# Point mutations in an antibody Fv directed at a DUF1659 domain-containing protein

The target was a DUF1659 domain-containing protein from Desulfitobacteriaceae, possibly a single domain of it: MTVVSIPLATEMIVRYQTGMVNGSPVIRQKSITGLKADVTDTDLYEVAVALFDLLDYPLISVTRNNRYDLIEE

The starting binder was an antibody Fv with heavy and light variable domains: VH: QVQLQQSGPRLVRPSQTLSLTCAISGDSVGKRFLIWSWIRQSPSRGLEWLGRTMSIPRWSNDYAVSVKSRITVNPDTSRNQFTLQLNSVTPEDTALYYCAREDLSELIEAFDYWGQGTLVTVSS VL: QSALTQPASVSGSPGQSITISCTGTSSDIGYSDLVSWYQQHPDKAPKVLLYDVSERISGVSSRFSGSKSGNTASLTISGLQAEDQADYHCSSYTVGNTWVFGGGTKLTVL

Predicted starting complex, target first:
Amino acid sequence: MTVVSIPLATEMIVRYQTGMVNGSPVIRQKSITGLKADVTDTDLYEVAVALFDLLDYPLISVTRNNRYDLIEE
Amino acid sequence: QVQLQQSGPRLVRPSQTLSLTCAISGDSVGKRFLIWSWIRQSPSRGLEWLGRTMSIPRWSNDYAVSVKSRITVNPDTSRNQFTLQLNSVTPEDTALYYCAREDLSELIEAFDYWGQGTLVTVSS
Amino acid sequence: QSALTQPASVSGSPGQSITISCTGTSSDIGYSDLVSWYQQHPDKAPKVLLYDVSERISGVSSRFSGSKSGNTASLTISGLQAEDQADYHCSSYTVGNTWVFGGGTKLTVL
Repeated sequence: MTVVSIPLATEMIVRYQTGMVNGSPVIRQKSITGLKADVTDTDLYEVAVALFDLLDYPLISVTRNNRYDLIEE
Repeated sequence: QVQLQQSGPRLVRPSQTLSLTCAISGDSVGKRFLIWSWIRQSPSRGLEWLGRTMSIPRWSNDYAVSVKSRITVNPDTSRNQFTLQLNSVTPEDTALYYCAREDLSELIEAFDYWGQGTLVTVSS
Repeated sequence: QSALTQPASVSGSPGQSITISCTGTSSDIGYSDLVSWYQQHPDKAPKVLLYDVSERISGVSSRFSGSKSGNTASLTISGLQAEDQADYHCSSYTVGNTWVFGGGTKLTVL
């Protein structure tokens, strides 16, 4: 039995700070989609950094999510 | 002010290639985090997304399954435009064609600017 | 036909509220929060109202609001005005890196 994985989606989840309320940071989350399955973690992270260099919000974290179908060949 | 100006033929014969151009003013087609799409509208199918091109981090394309074998979307940074080519057209490709933009630099994944529309009729 | 299901038409009186539904699957509406709504007046290109389910584009009235539950997204228009008479389209990103649209809903303001 030969099973192969077929990439379906690659997205990154960025968390970033939009403000402060009484000394506590206000954190928001955005899923950014449309990334190619073969994008390297370094390229993906650099995309996130470049994006948030344009925005006024501090970038808190970047999480990569990959989704695959498993099929029998 | 960002503006998308469409051009191209309005009548195409079956089996030929439909070619449309979307010229950009007030922004650059090669600007990072901009995404450029073609969308068409017909009475029977409504709005139908066809495909896109984007440079995030490198130029790449995604196409709707229904047209993937026949479609090409190309950026042209020297002319500040992007194009649609749809091969082997049939009367079912008759529609009002729009170009549209997304601006990921605003964290917006939705079509915020649209061209004026080009009605393309596929008929012999 | 269209991947997302919307009612063909809805109607309401000035000052009332209406809701337009947009139903898909776990591969689109249920896949992510990349759901947007567009208003289209006759002979005009669509104009985006909401993105990310409920976020208004700058300049869009707070009378427009959005929500999502499971595989169904909803656009609510409160305080209906005559100029709200238009076609409304939903869209969703899909697991296959594509966009899909609903069939559109014609809103009549009575």

The site combined a largely hydrophobic helical surface (target Val47, Ala50, Leu51, Phe52 and Leu54, with acidic Asp43 nearby), strand residues including Tyr16, Arg28, Lys30 and Ile32, and a loop containing Thr33 to Lys36. In the starting complex, the heavy chain covered the helical surface, while both chains met the strand and loop residues.

All structures and outcomes described here were computed, and none was measured. Binder residues are labelled heavy or light and numbered sequentially along each chain. Each variant was compared with the template, the best design at that point.

## Light p.Asp52Gln

The predicted effect of light p.Asp52Gln was weaker binding, and the template was retained. In CDR-L2, the aspartate had formed a salt bridge with target Lys30, whereas glutamine offered only a neutral hydrogen bond. Heavy Glu109 also lost its salt bridge to that lysine, and heavy Leu107 exchanged its contacts with target Tyr16 and Phe52 for one with Lys30. The negative charge may therefore have helped to organise the neighbouring interface.

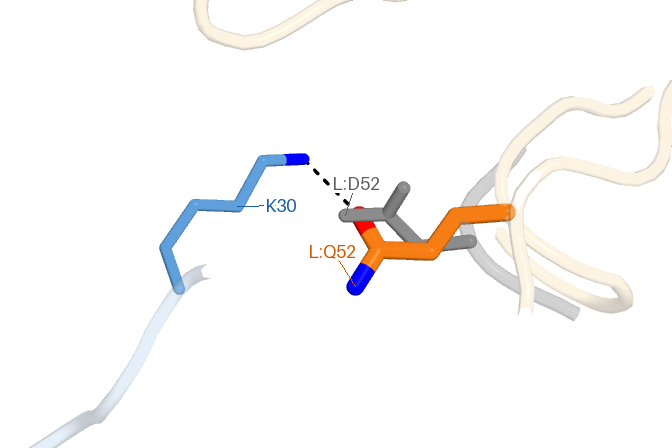
Light p.Asp52Gln is shown with the old side chain in gray, the new one in orange and target Lys30 in blue. These views use one predicted model apiece and draw its polar contacts as dashes; the text follows the consensus of the predictions, so the two can differ.

## Heavy p.Met54Pro

In silico, the predicted affinity of the heavy p.Met54Pro variant was on par with that of the template, and it was not adopted. The CDR-H2 methionine had rested against target Gly34, but proline found no lasting partner. Heavy Ile56 and Pro57 left target Val47, while heavy Arg58 settled against target Val39 and Asp43, and heavy Trp59 against target Ile32. These gains plausibly offset the losses.

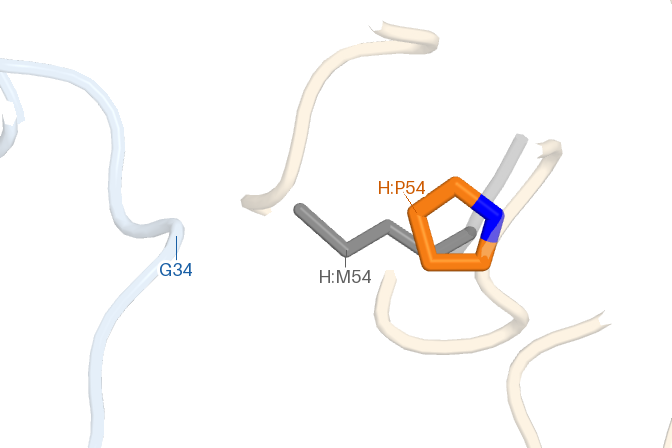
Heavy p.Met54Pro is shown beside target Gly34.

## Heavy p.Arg58Gly

Binding was modelled for heavy p.Arg58Gly, which neither helped nor hurt and was set aside. The CDR-H2 arginine's salt bridge with target Asp43 gave way to a hydrogen bond between the backbones of the glycine and target Lys36. Heavy Trp59 gained contacts with target Met12, Thr33 and Gly34, although heavy Asn61 and Asp62 lost their bonds to target Lys36. The loop again seemed able to find an alternative fit.

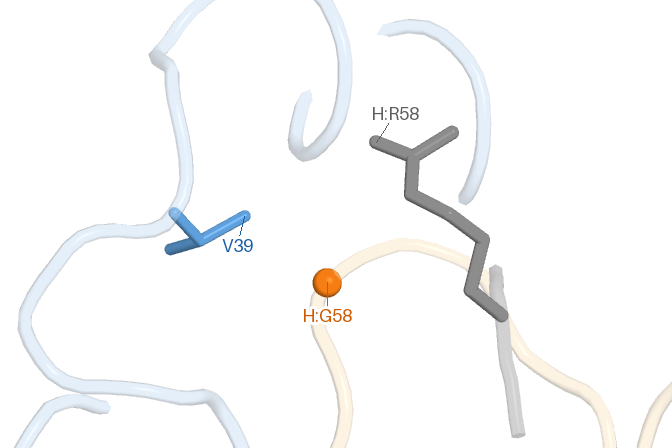
Heavy p.Arg58Gly is shown near target Val39, with the old binder superimposed on the new pose.

## Heavy p.Leu104Phe

The expected effect of heavy p.Leu104Phe, in CDR-H3, was to weaken binding, so leucine was kept. Both side chains lay against target Ile32, and the contacts did not explain the decline. One possibility is that the larger, rigid ring fitted this hydrophobic patch less well than a branched aliphatic group.

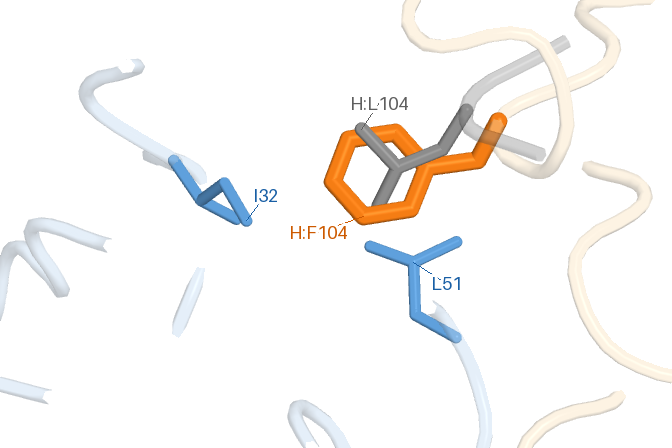
Heavy p.Leu104Phe is shown with target Ile32 and Leu51.

## Heavy p.Arg52Gly

The computed affinity of the heavy p.Arg52Gly variant declined relative to the template, and the mutation was dropped. This CDR-H2 arginine had only grazed target Gly34, and glycine made no persistent contact. Heavy Pro57 lost its hold on target Val47, while light Tyr31 reached target Arg67. With so little direct contact, the arginine may have served mainly to support the loop's shape, which a flexible glycine would do poorly.

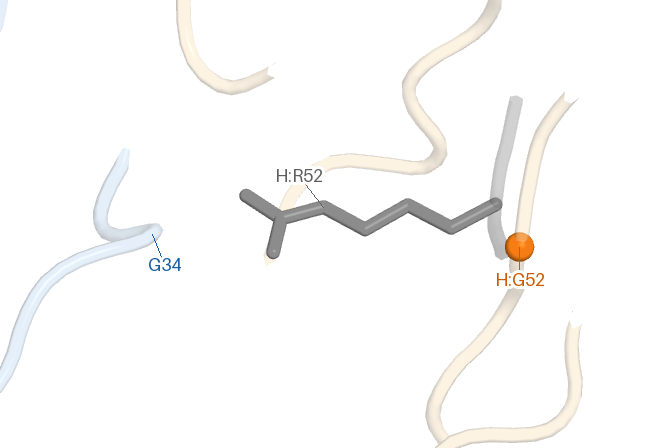
Heavy p.Arg52Gly is shown near target Gly34.

## Light p.Tyr93Phe

Binding was evaluated for light p.Tyr93Phe, which was predicted to make little difference, and the template stood. Removing the hydroxyl from this CDR-L3 residue eliminated its hydrogen bond to the backbone of target Gly34, but the ring stayed against Thr33 and also met Gly34. Heavy Arg52 gained a hydrogen bond to that glycine's backbone, suggesting that the hydroxyl was either dispensable or compensated for.

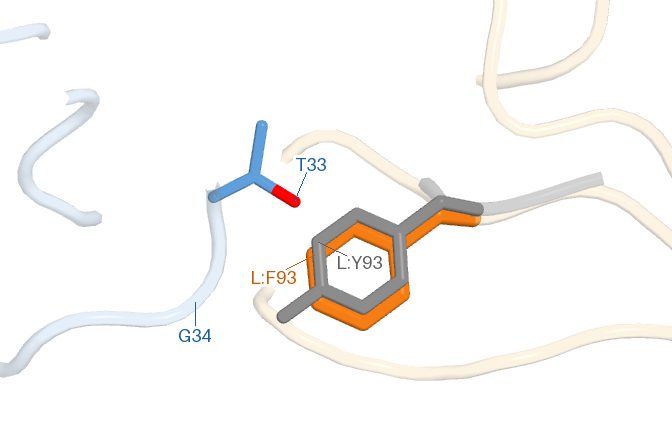
Light p.Tyr93Phe is shown with target Thr33 and Gly34.

## Light p.Asp52Gly

The predicted consequence of light p.Asp52Gly was weaker binding, and aspartate remained. Glycine gave up the salt bridge to target Lys30 and put nothing in its place. Heavy Leu107 again withdrew from target Tyr16 and Phe52, and heavy Glu109 lost a hydrogen bond to target Thr33. Since both glutamine and glycine fell short, charge appeared to matter here beyond the ability to form a hydrogen bond.

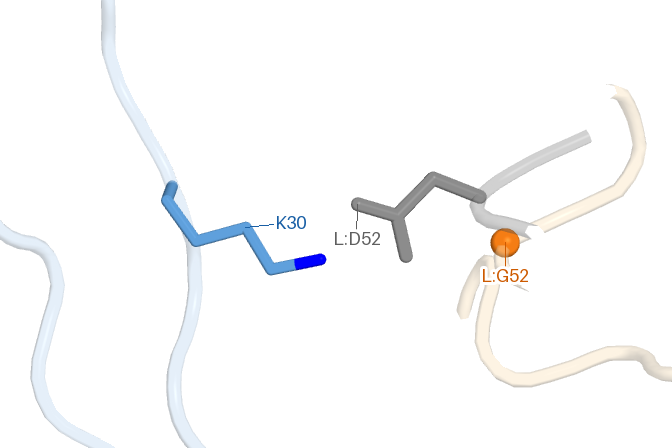
Light p.Asp52Gly is shown opposite target Lys30.

## Heavy p.Leu107Gln

In silico, the predicted affinity of the heavy p.Leu107Gln variant fell far below that of the template, and it was rejected. The CDR-H3 leucine had nestled among target Tyr16, Phe52 and Leu55. The variant could not be placed reliably on the target, so its contacts were uncertain. A reasonable inference is that these hydrophobic surroundings could not repay the cost of stripping water from a polar amide.

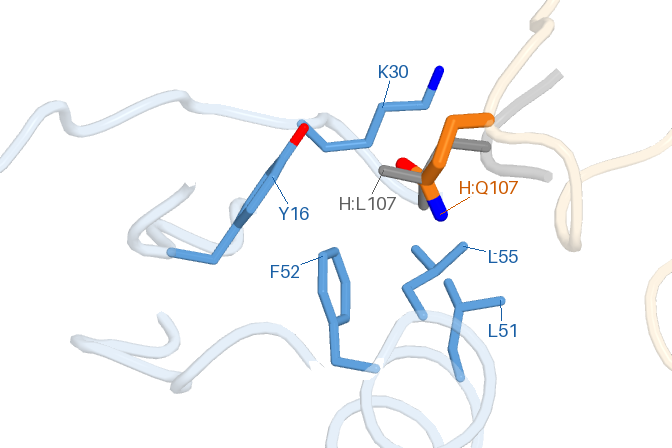
Heavy p.Leu107Gln is shown with target Tyr16, Lys30, Leu51, Phe52 and Leu55.

## Light p.Ser32Ile

Binding was modelled for light p.Ser32Ile, which helped, and this variant became the template. The CDR-L1 serine had made no stable contact, whereas isoleucine lightly brushed target Glu11, Ser31 and Thr33. Heavy Leu107 and light Asp52 also gained close contact with target Lys30. The larger, branched side chain may have filled spare room beside the strands and steadied the neighbouring interactions.

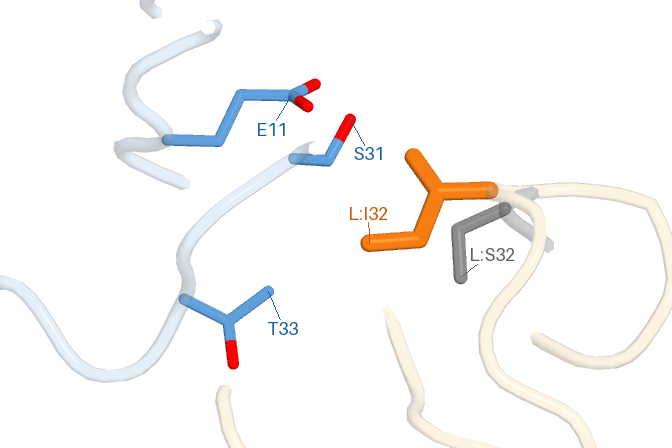
Light p.Ser32Ile is shown with target Glu11, Ser31 and Thr33.

## Heavy p.Leu107Pro

The predicted effect of heavy p.Leu107Pro was much weaker binding, and the mutation was discarded. Proline kept the leucine's contacts with target Lys30 and Leu55 but no longer reached Tyr16 or Phe52. Among other losses, heavy Leu104 parted from target Ile32. Taken with the glutamine variant, this suggested a need for both hydrophobicity and reach, although proline may also have distorted the CDR-H3 backbone.

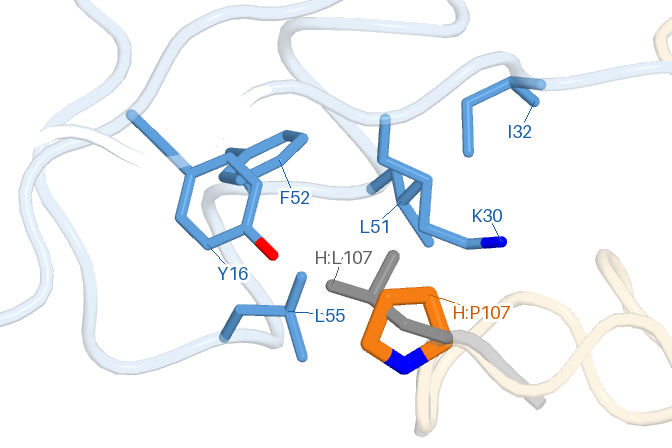
Heavy p.Leu107Pro is shown with target Tyr16, Lys30, Ile32, Leu51, Phe52 and Leu55.

## Heavy p.Ser105Arg

The computed affinity of the heavy p.Ser105Arg variant roughly matched that of the template, which was kept. Serine and arginine alike only skimmed target Leu51, Leu54 and Leu55. This CDR-H3 position probably left enough access to solvent for a long, charged side chain to avoid burial against the leucines.

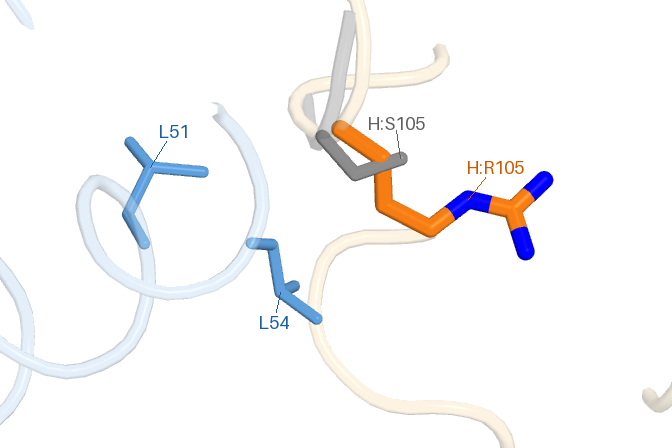
Heavy p.Ser105Arg is shown beside target Leu51 and Leu54.

## Heavy p.Pro57Ile

Binding was evaluated for heavy p.Pro57Ile, which was predicted to help and joined light p.Ser32Ile in the template. In the preceding template, this CDR-H2 proline had contacted only target Val47, while isoleucine extended across Val39, Asp43 and Val47. Broader coverage of this partly hydrophobic patch apparently outweighed the loss of heavy Ser60's contact with target Lys36 and light Tyr93's hydrogen bond to target Gly34.

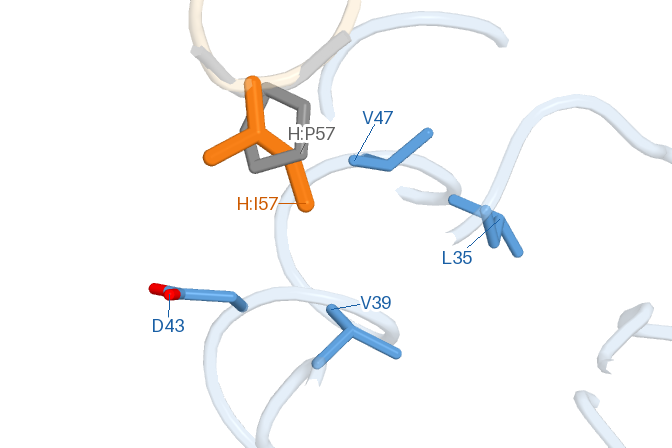
Heavy p.Pro57Ile is shown with target Leu35, Val39, Asp43 and Val47.

## Heavy p.Leu104Pro

The modelled effect of heavy p.Leu104Pro was to weaken binding, and it was not carried forward. Leucine had by now bridged target Ile32 and Leu51, but proline kept only a marginal contact with Leu51. Heavy Leu107 also lost target Leu51 and Phe52, and heavy Ile57 lost target Val39. With both phenylalanine and proline disfavoured, the position seemed to depend on leucine's size and shape.

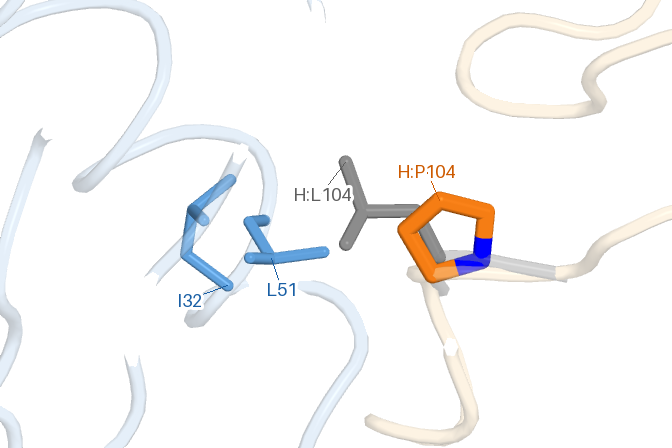
Heavy p.Leu104Pro is shown with target Ile32 and Leu51.

## Light p.Gly96Trp

In silico, the predicted affinity of the light p.Gly96Trp variant improved over the template, which it replaced. Despite its bulk, the CDR-L3 tryptophan only glanced off target Leu8, as glycine had, so its own contacts did not explain the gain. Elsewhere, light Tyr31 met target Ala9, light Ile32 pressed against target Glu11, and heavy Ile56 reached target Gly34. Replacing a flexible glycine may have acted indirectly, by settling the surrounding loops.

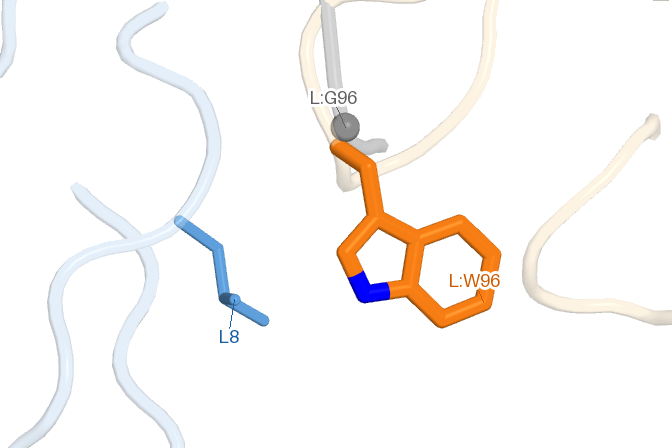
Light p.Gly96Trp is shown near target Leu8.

## Light p.Val95Leu

Binding was modelled for light p.Val95Leu, which neither helped nor hurt, and valine was retained. Either residue at this CDR-L3 position lay against target Leu8 and Arg67 and shared a backbone hydrogen bond with target Ala9. That bond needs no particular side chain, and the extra carbon apparently added nothing useful.

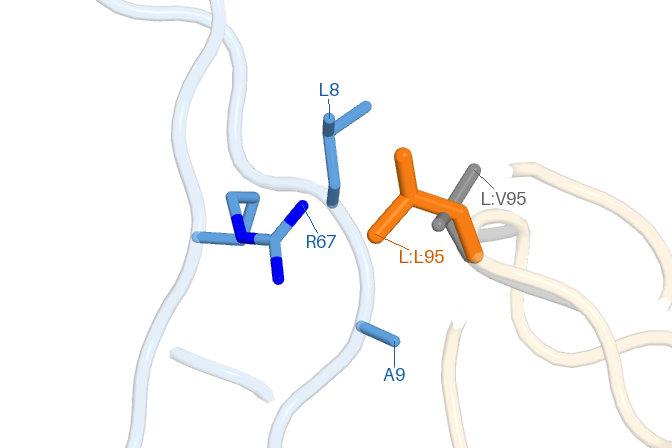
Light p.Val95Leu is shown with target Leu8, Ala9 and Arg67.

## Light p.Asn97Ile

The expected effect of light p.Asn97Ile was weaker binding, leaving the template unchanged. Both residues contacted target Ala9, but light Tyr31 lost its own contact with that alanine. This small change offered only a partial explanation. The β-branched isoleucine may have suited the CDR-L3 conformation less well than asparagine, which is common in turns.

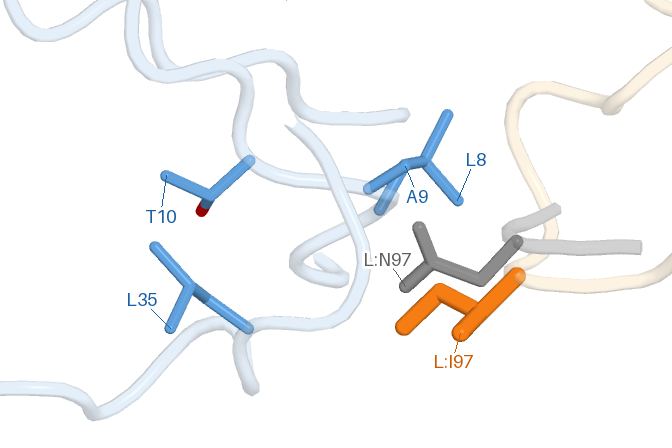
Light p.Asn97Ile is shown with target Leu8, Ala9, Thr10 and Leu35.

## Light p.Ser32Ile + heavy p.Pro57Ile + light p.Gly96Trp

The best design combined these three mutations. Its interface was modelled with confidence, and its predicted binding was far better than that of the starting Fv.

Its sequence was: VH: QVQLQQSGPRLVRPSQTLSLTCAISGDSVGKRFLIWSWIRQSPSRGLEWLGRTMSIIRWSNDYAVSVKSRITVNPDTSRNQFTLQLNSVTPEDTALYYCAREDLSELIEAFDYWGQGTLVTVSS VL: QSALTQPASVSGSPGQSITISCTGTSSDIGYIDLVSWYQQHPDKAPKVLLYDVSERISGVSSRFSGSKSGNTASLTISGLQAEDQADYHCSSYTVWNTWVFGGGTKLTVL

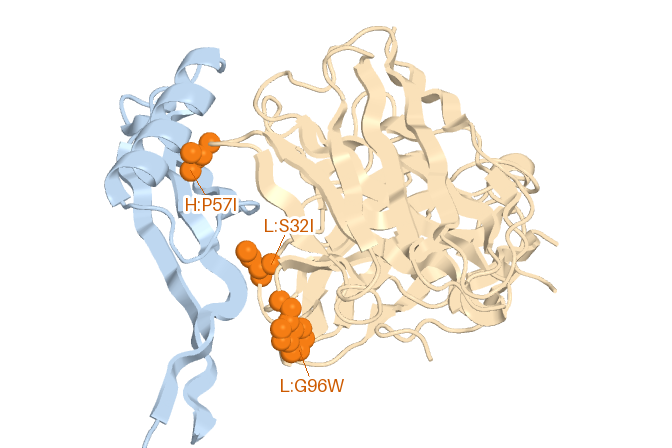
The whole final complex is shown with the target in pale blue, the binder in pale orange and the side chains from light p.Ser32Ile + heavy p.Pro57Ile + light p.Gly96Trp as orange spheres.

Against this target, the predictions favoured a hydrophobic CDR-H3 anchor next to a charge pair. Leucine was the best residue tried at heavy 107, among target Tyr16, Lys30, Leu51, Phe52 and Leu55, and at heavy 104, against target Ile32 and Leu51. Aspartate was preferred at light 52, opposite target Lys30. Heavy Phe33 on the helical surface and the salt bridges from heavy Glu109 to target Lys30 and light Glu55 to target Arg28 were present in both the starting and final designs, but were never tested by mutation.

Around this centre, the predictions favoured isoleucine at heavy 57, covering target Val39 and Val47, together with isoleucine at light 32 and tryptophan at light 96. Heavy 54, 58 and 105 and light 93 and 95 each tolerated the one substitution tried, without benefit. The changes to avoid, according to the models, were glutamine or proline at heavy 107, phenylalanine or proline at heavy 104, loss of the charge at light 52, glycine at heavy 52 and isoleucine at light 97.